# Editing a nanobody against a Pedobacter carboxypeptidase family protein

Target, a Pedobacter carboxypeptidase family protein (possibly one domain): MKKLSIQFLAAVGLMAGLFAFQSAKDGAIQGTVVPAEGASVVMAISGRDTVRAEINTGAFMLSKVKPGTYTVWFKGIAPYKDTSVEAVAVVEGSTTDVGAVKLLQ

Starting binder, a 117-residue nanobody: QVQLVESGGGLVQAGDSLRLSCAASGRTVEDYTMGWFRQAPGKERERVASIIWWLGITDYADSVKGRFTISRDNAKRTLYLQMNTLKPEDTAVYYCAALDGSEWVYWGQGTQVTVSS

This is the structural model for those sequences.
């Protein structure tokens, strides 16, 4: 195909930029916290990549999460402490459900 | 909404130190990843340092590791960038920013840092 050949040839210089954008499809992370009022914010962290969301009525959704392996932190509201869930895998085009996260006291 | 105001920039000599401040107002800044960015003339804006405020987890660009330190003061709701051993290539407008969702959404107006040789 002519278009495929042009993209292939143009891509030696542009492919680094285009490949990064086109090869990366975002995923998501969702779940709940127990008790529902025990945490205010959730954050997924993988190296320099961080994603933040507010927790609404104990439920959360982290969107536009680059594929990778994340530690998910929950910011506790007193008397609950910060809680984490480690090794959360994010795959492009999918939502990872961490289930109900019991908050630490 | 978070509003951010930088201060502490100026003209210094190579080898000098400066401390930049970023005063945050509005919603609780403790809920965010905060960062310092810089933009030199003719260059793209780059992330210099970041901190996940409530966790204290930091990250630095390779060009500033060992020379710059990001920190925060909860009581003053202020983010800092301590810049040691300044070089002429550190000359830029420095911006404070906060990440919401997956994007850096809140930005200050910037403070100029000029390092002469």
């Amino acid at each position: 195909m002519k278009k495929l050949s042009i993209q292939f040839l143009a891509a030696v210089g542009l492919m680094a930029g285009l490949f990064a954008f086109q090869s990366a499809k975002d995923g998501a992370i969702q779940g709940t916290v127990v008790p529902a009022e025990g945490a205010s914010v959730v954050m997924a962290i993988s190296g320099r990549d961080t994603v933040r969301a507010e927790i609404n009525t104990g439920a959360f959704m982290l969107s536009k999460v680059k594929p990778g392996t994340y530690t998910v932190w929950f910011k506790g509201i007193a008397p609950y402490k910060d809680t984490s869930v480690e090794a959360v895998a994010v795959v492009e085009g999918s939502t990872t459900d961490v289930g109900a996260v019991k908050l630490l006291q | 909404q978070v509003q951010l105001v930088e201060s502490g920039g100026g003209l210094v000599q190579a080898g000098d130190s400066l401390r930049l401040s970023c005063a945050a107002s509005g919603r609780t800044v403790e809920d965010y990843t905060m960062g310092w960015f810089r933009q030199a003339p003719g260059k793209e804006r780059e992330r210099v340092a970041s901190i996940i405020w409530w966790l204290g987890i930091t990250d630095y660009a390779d060009s500033v590791k060992g020379r710059f330190t990001i920190s925060r003061d909860n009581a003053k709701r202020t983010l800092y960038l301590q810049m040691n051993t300044l070089k002429p290539e550190d000359t830029a407008v420095y911006y404070c920013a906060a990440l919401d969702g997956s994007e850096w959404v809140y930005w200050g107006q910037g403070t100029q840092v000029t390092v002469s040789s």

The site comprised target strand residues V41, M43, I45, T50, V51, R52, E54, W73, F74 and K75, and loop residues G47, R48, S63, K64 and D82. It offered both greasy surfaces and several positive charges. Numbering runs sequentially along each chain, without an antibody scheme, and residues are the binder's unless marked as the target's. Every structure and binding outcome here came from computation, not experiment.

## Variant 1: G101→N and E103→D

In CDR3, G101 made a backbone-to-backbone hydrogen bond with target R52, and E103 grazed target K64. The edits yielded a binder predicted to grip far less firmly than the running best, then the starting design.

N101 kept the bond, D103 formed a salt bridge with target K64, and L99 met target T50. These contacts did not explain the loss.

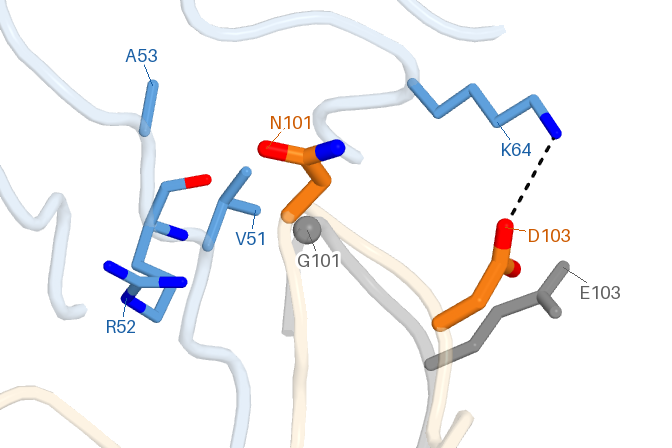
G101→N and E103→D near target V51, R52, A53 and K64, with old side chains gray, new ones orange and target residues blue. Only one of the repeated predictions is pictured each time, with dashes for its possible hydrogen bonds; the description keeps to bonds found in a majority of the models.

## Variant 2: L55→I and S102→N

L55 in CDR2 rested against target W73, and S102 against target V51. The predicted effect on binding, judged against the running best, was a reduction.

I55 kept its contact, while N102 added contact with target K64 and a hydrogen bond to its backbone. The extra bond brought no net benefit, and neither edit could be blamed separately.

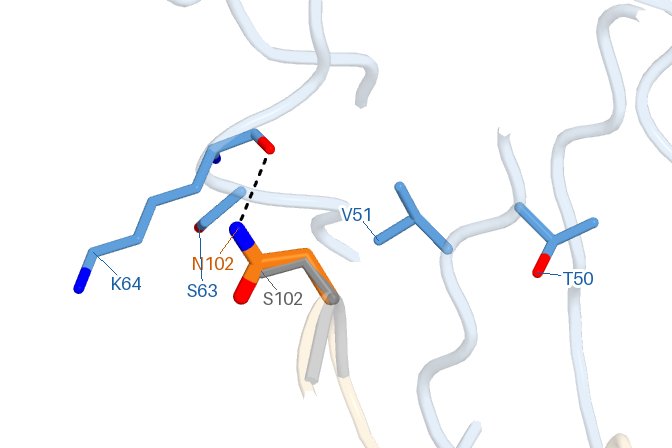
S102→N near target T50, V51, S63 and K64.

## Variant 3: R27→E and L55→A

R27 in CDR1 formed a salt bridge with target E54, and L55 lay against target W73. Introducing the pair sharply lowered predicted affinity.

The complex could not be modelled reliably. Charge reversal beside an acid and the loss of greasy bulk were both plausible causes.

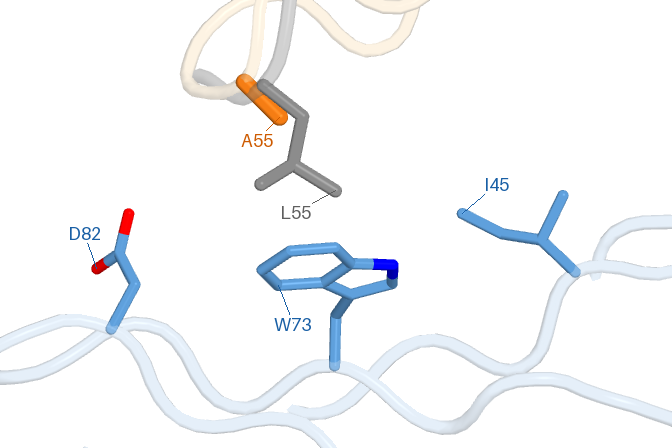
L55→A near target I45, W73 and D82.

## Variant 4: E30→A

E30 in CDR1 only brushed target K75. When alanine was introduced, predicted binding was essentially unchanged, and the running best stayed.

A30 was just as peripheral, suggesting that the glutamate had contributed little.

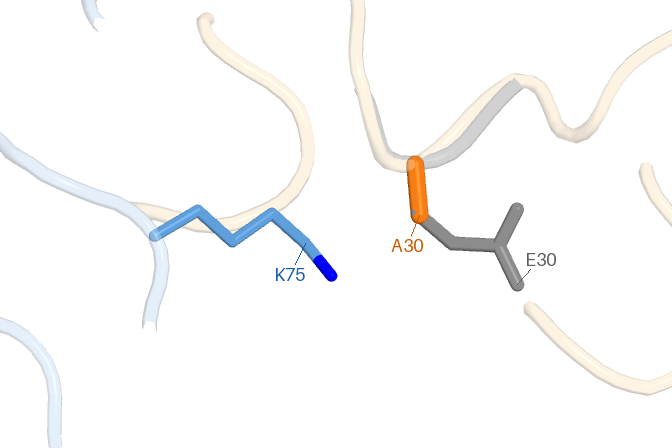
E30→A near target K75.

## Variant 5: L55→Y

L55 met the indole ring of target W73. Tyrosine yielded a binder expected to grip far less firmly than the running best.

Y55 reached target W73 and D82, and S102 met target K64. However, neighboring W54 lost its packing against target W73, F74 and D82, gaining only a hydrogen bond to the last. The larger ring probably displaced this tryptophan.

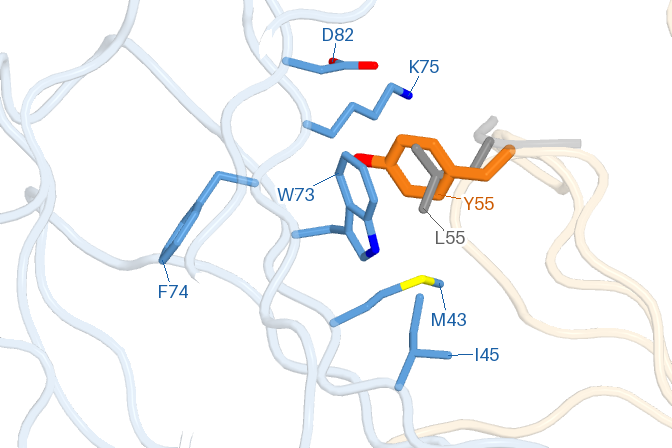
L55→Y near target M43, I45, W73, F74, K75 and D82.

## Variant 6: D59→G and S102→L

D59 in CDR2 lay along target R48 and formed a salt bridge with it, while S102 touched target V51. The computed effect on binding was a large reduction.

No dependable placement emerged. Removing the charge pair or crowding the serine's space could each have been responsible.

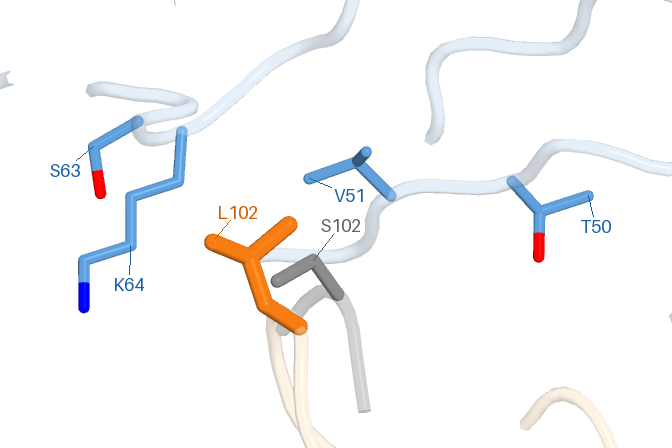
S102→L near target T50, V51, S63 and K64.

## Variant 7: Y32→F and G101→D

Y32 in CDR1 leaned on target R52, whose backbone bonded to G101. Introducing these edits lowered predicted affinity.

Both contacts survived, L99 met target T50, and E103 formed a salt bridge with target K64. The contacts left the decline unexplained, though this was another setback involving the glycine.

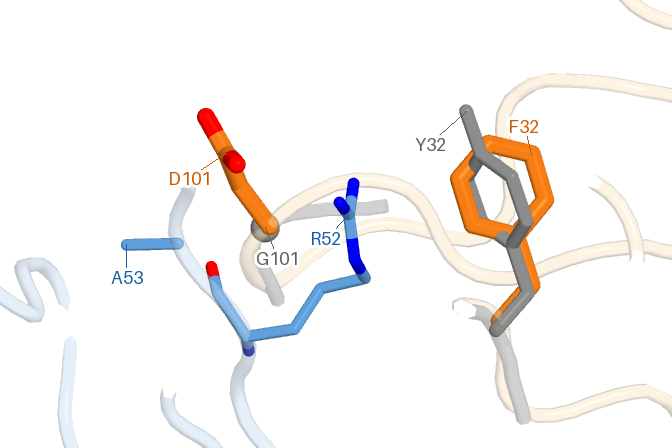
G101→D and Y32→F near target R52 and A53.

## Variant 8: R27→N and D100→W

R27 and D100 formed salt bridges with target E54 and R52, respectively. When both were replaced, modelled binding was greatly weakened.

N27 had no stable partner and W100 hardly reached target R52, although L99 met target T50. Losing two charge pairs was the likely cost.

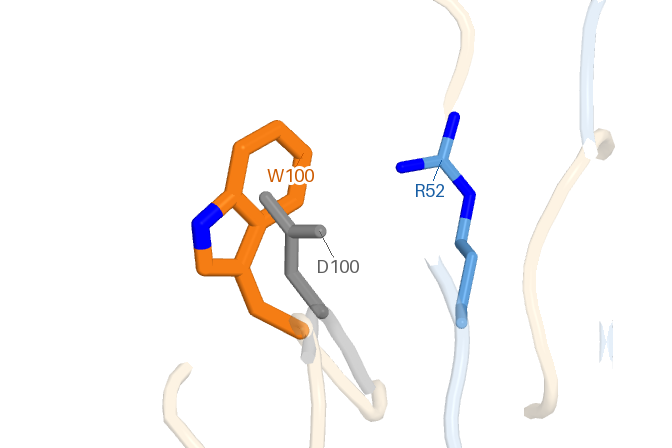
D100→W near target R52.

## Variant 9: I57→K and L99→Q

I57 in CDR2 skimmed target I45, and L99 in CDR3 skimmed target T50 and R52. The edits yielded a binder predicted to grip more firmly, which became the running best.

K57 settled against target I45, as lysine's hydrocarbon stem allows. Q99 hydrogen-bonded to both the backbone and side chain of target T50. Two marginal positions had become engaged, and either could have supplied the gain.

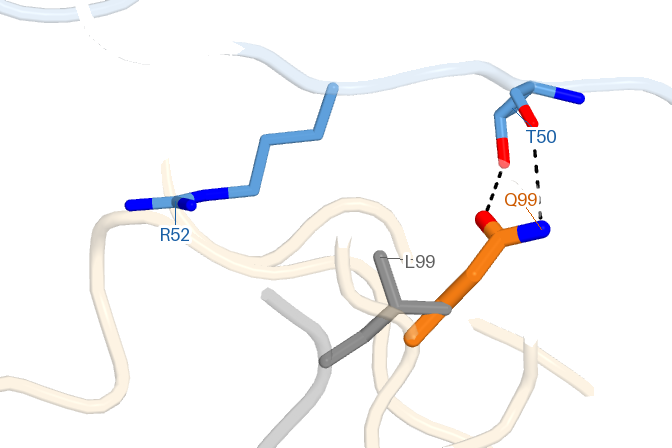
L99→Q near target T50 and R52.

## Variant 10: E30→D and T33→E

E30 sat at the fringe of target K75, and T33 in CDR1 hydrogen-bonded to target T50. The predicted effect, judged against the new running best, was an improvement, and both edits were carried forward.

D30 remained marginal. E33 kept the hydrogen bond and, along with Q99, pressed against target T50, while I52 lost its contact there. Glutamate's longer reach may have helped, but it was not tested alone.

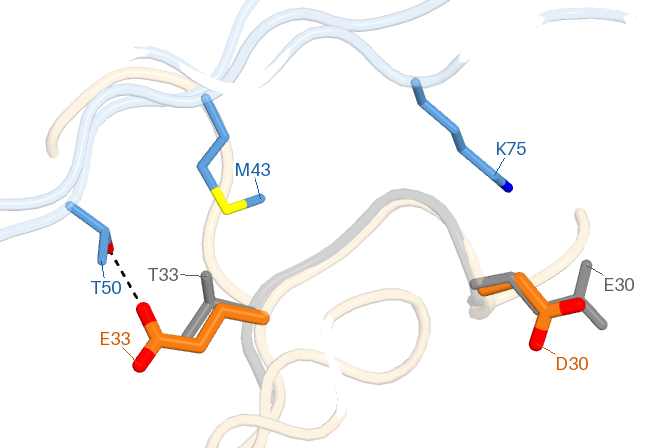
T33→E and E30→D near target M43, T50 and K75.

## Variant 11: L55→I

L55 still rested on target W73. Introducing isoleucine alone raised predicted affinity, making this the running best.

I55 held that contact, and W54 gained one with target M43. R27 left target E54 for a position near the like-charged target K75, and packing was lost between D31 and target V41 and between E33 and target T50. The branched side chain perhaps seated W54 better. The result also cast suspicion on S102→N in variant 2, though the background differed.

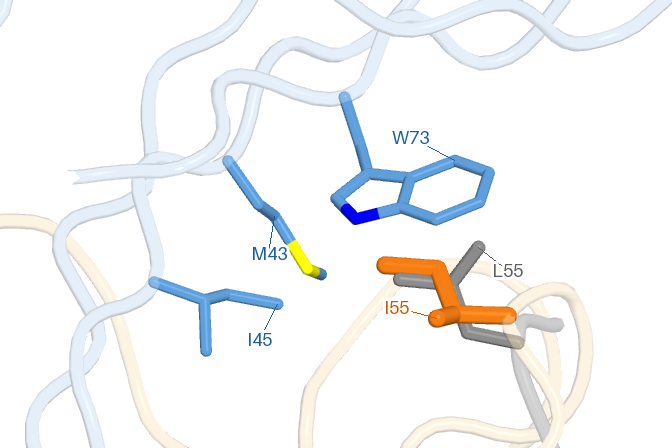
L55→I near target M43, I45 and W73.

## Variant 12: D31→Y and I52→L

D31 in CDR1 formed a salt bridge with target K75 and a backbone hydrogen bond with target R52. I52 in CDR2 covered target M43 and I45. When both edits entered the running best, predicted binding was severely weakened.

The binder's position became too uncertain to read contacts. A bulky ring in place of an acid between two basic residues was a plausible liability, but was not isolated.

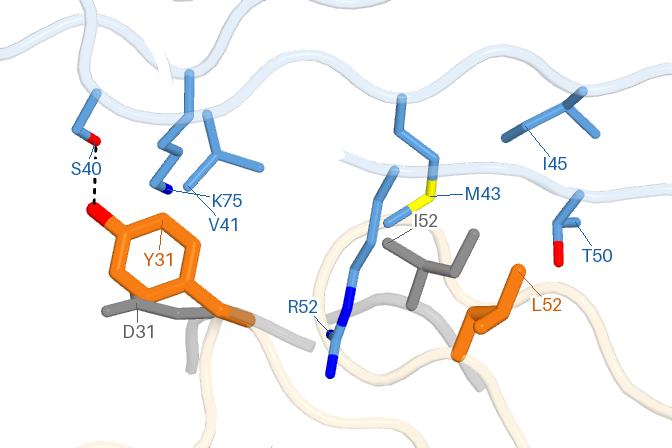
D31→Y and I52→L near target S40, V41, M43, I45, T50, R52 and K75.

## Variant 13: D100→S

D100 paired with the positive charge of target R52. Serine yielded a binder expected to grip less firmly than the running best.

S100 made only glancing contact. D31 switched its salt bridge from target K75 to target R52, and W54 lost target M43. Together with variant 8, this suggested that position 100 needed its negative charge.

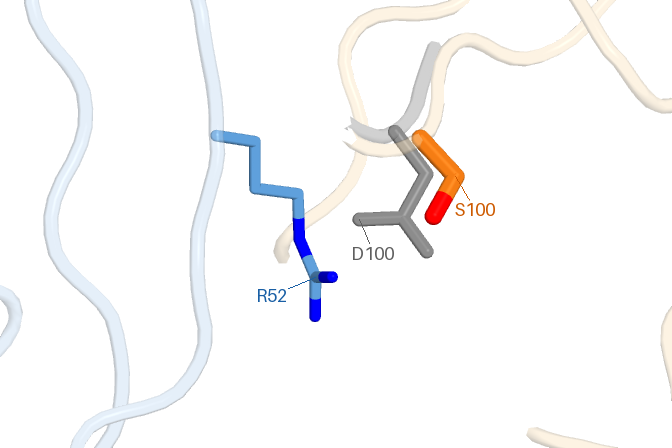
D100→S near target R52.

## Variant 14: R27→Q and E33→N

R27 lay near target K75, and E33 hydrogen-bonded to target T50. The computed effect on binding was a reduction.

Q27 found no lasting partner, while N33 kept the bond. Again D31 switched from target K75 to target R52, and W54 lost target M43. Relieving a like-charge pairing evidently did not offset the other changes.

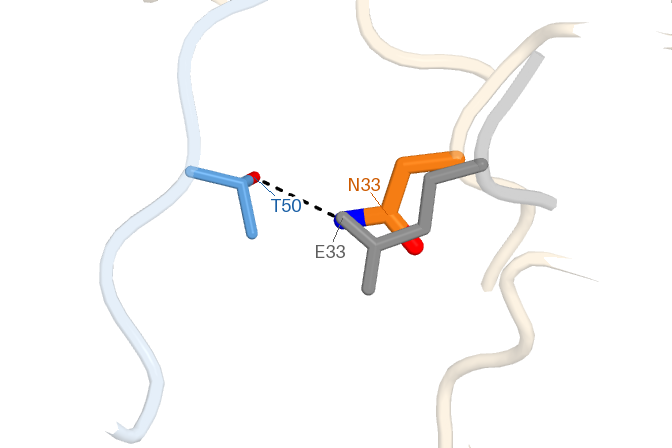
E33→N near target T50.

## Variant 15: I52→L

I52 lay across target M43 and I45. Introducing leucine alone lowered predicted affinity.

L52 touched the same residues, but D31 again traded its salt bridge with target K75 for one with target R52. Since the isomers are similarly greasy, shape probably mattered. The milder loss here suggested that D31→Y had added to the damage in variant 12.

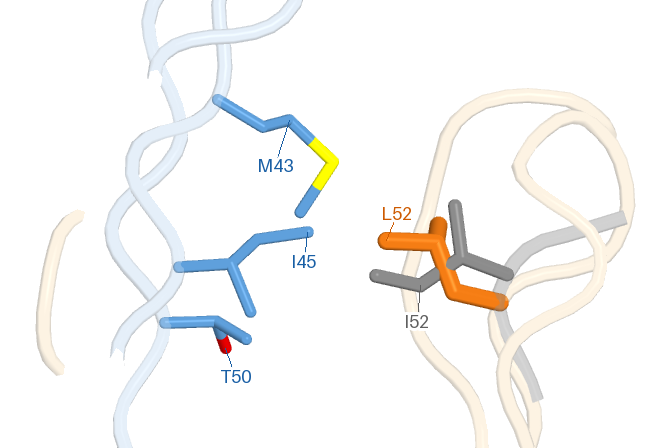
I52→L near target M43, I45 and T50.

## Variant 16: Y32→H

Y32 lay against target R52. When histidine was introduced, modelled binding stayed about the same, and the edit was not kept.

H32 preserved the packing and added a hydrogen bond to target R52, while D30 formed a salt bridge with target K75. These exposed polar contacts may have done little more than replace interactions with water.

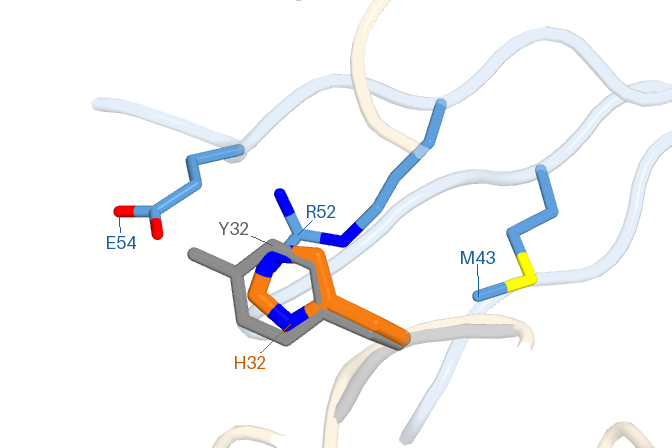
Y32→H near target M43, R52 and E54.

## Variant 17: E33→I and I52→L

E33 hydrogen-bonded to target T50, and I52 contacted target M43 and I45. The edits yielded a binder predicted to grip far less firmly than the running best.

L52 kept its contacts, while I33 exchanged the hydrogen bond for packing against target M43 and T50. Among other shifts, D31 lost its salt bridge to target K75, K57 its bond to the target G47 backbone, and S102 its contact with target V51. The drop exceeded that for I52→L alone, suggesting that position 33 preferred a polar side chain.

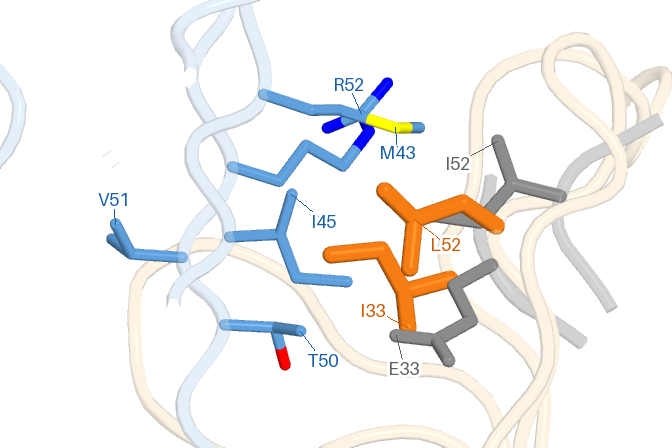
I52→L and E33→I near target M43, I45, T50, V51 and R52.

## Variant 18: D30→N and G101→D

D30 brushed target K75, and G101 bonded to the backbone of target R52. The predicted effect on binding was a large reduction.

N30 stayed marginal. D101 kept the backbone bond and added packing and a salt bridge with target R52. D31 also paired with that arginine, but lost its backbone bond there and its salt bridge to target K75. R27 returned to target E54. Because position 30 had tolerated alanine, replacing the small, flexible glycine was the likelier cause.

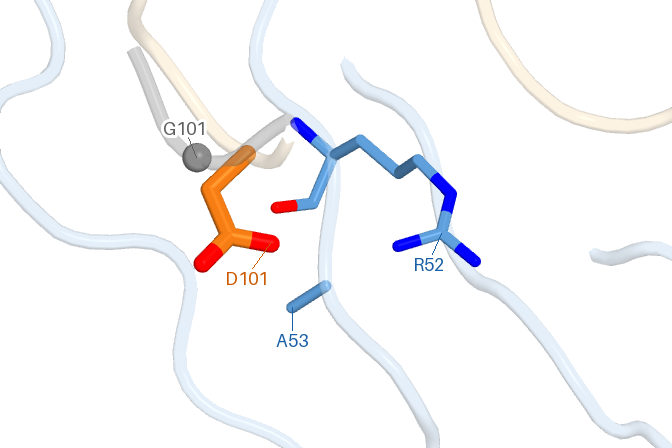
G101→D near target R52 and A53.

## The overall best design

Variant 11 was the best, carrying E30→D, T33→E, L55→I, I57→K and L99→Q. Its interface was modelled with confidence, and it was predicted to bind far better than the start.

Final sequence: QVQLVESGGGLVQAGDSLRLSCAASGRTVDDYEMGWFRQAPGKERERVASIIWWIGKTDYADSVKGRFTISRDNAKRTLYLQMNTLKPEDTAVYYCAAQDGSEWVYWGQGTQVTVSS

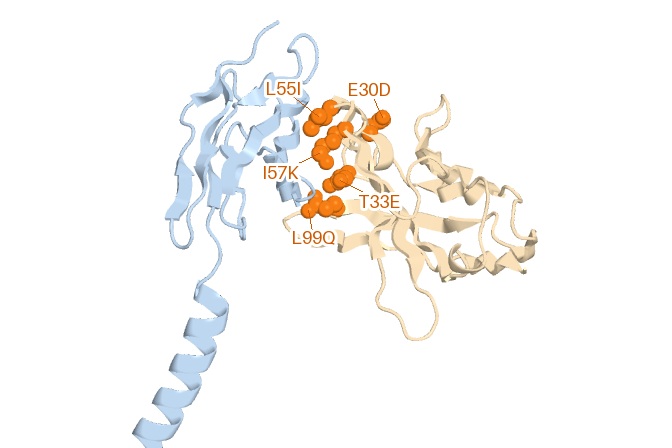
The whole final complex, with the target pale blue, the binder pale orange and side chains that differ from the start as orange spheres.

## What this target wants

On the greasy patch around target M43, I45 and W73, the predictions favored W54 flanked by isoleucines at 52 and 55. Leucine was less suitable at both positions, and tyrosine at 55 appeared to dislodge the tryptophan.

Around the target's positive charges, they favored keeping acids: D100 for target R52 and, on evidence from paired edits, D31 for target K75 and D59 for target R48. Position 32 accepted tyrosine or histidine against target R52. Polar E33 and Q99 suited target T50, and the long K57 reached target I45 and the target G47 backbone, though these residues all arrived in pairs.

The predictions also favored retaining R27, G101 and a small S102, since every variant replacing one did worse, always alongside a second edit. Position 30 seemed tolerant. The changes to avoid were bulk beside W54, loss of the acid at 100, a greasy residue at 33, and new polar contacts gained at the expense of established ones.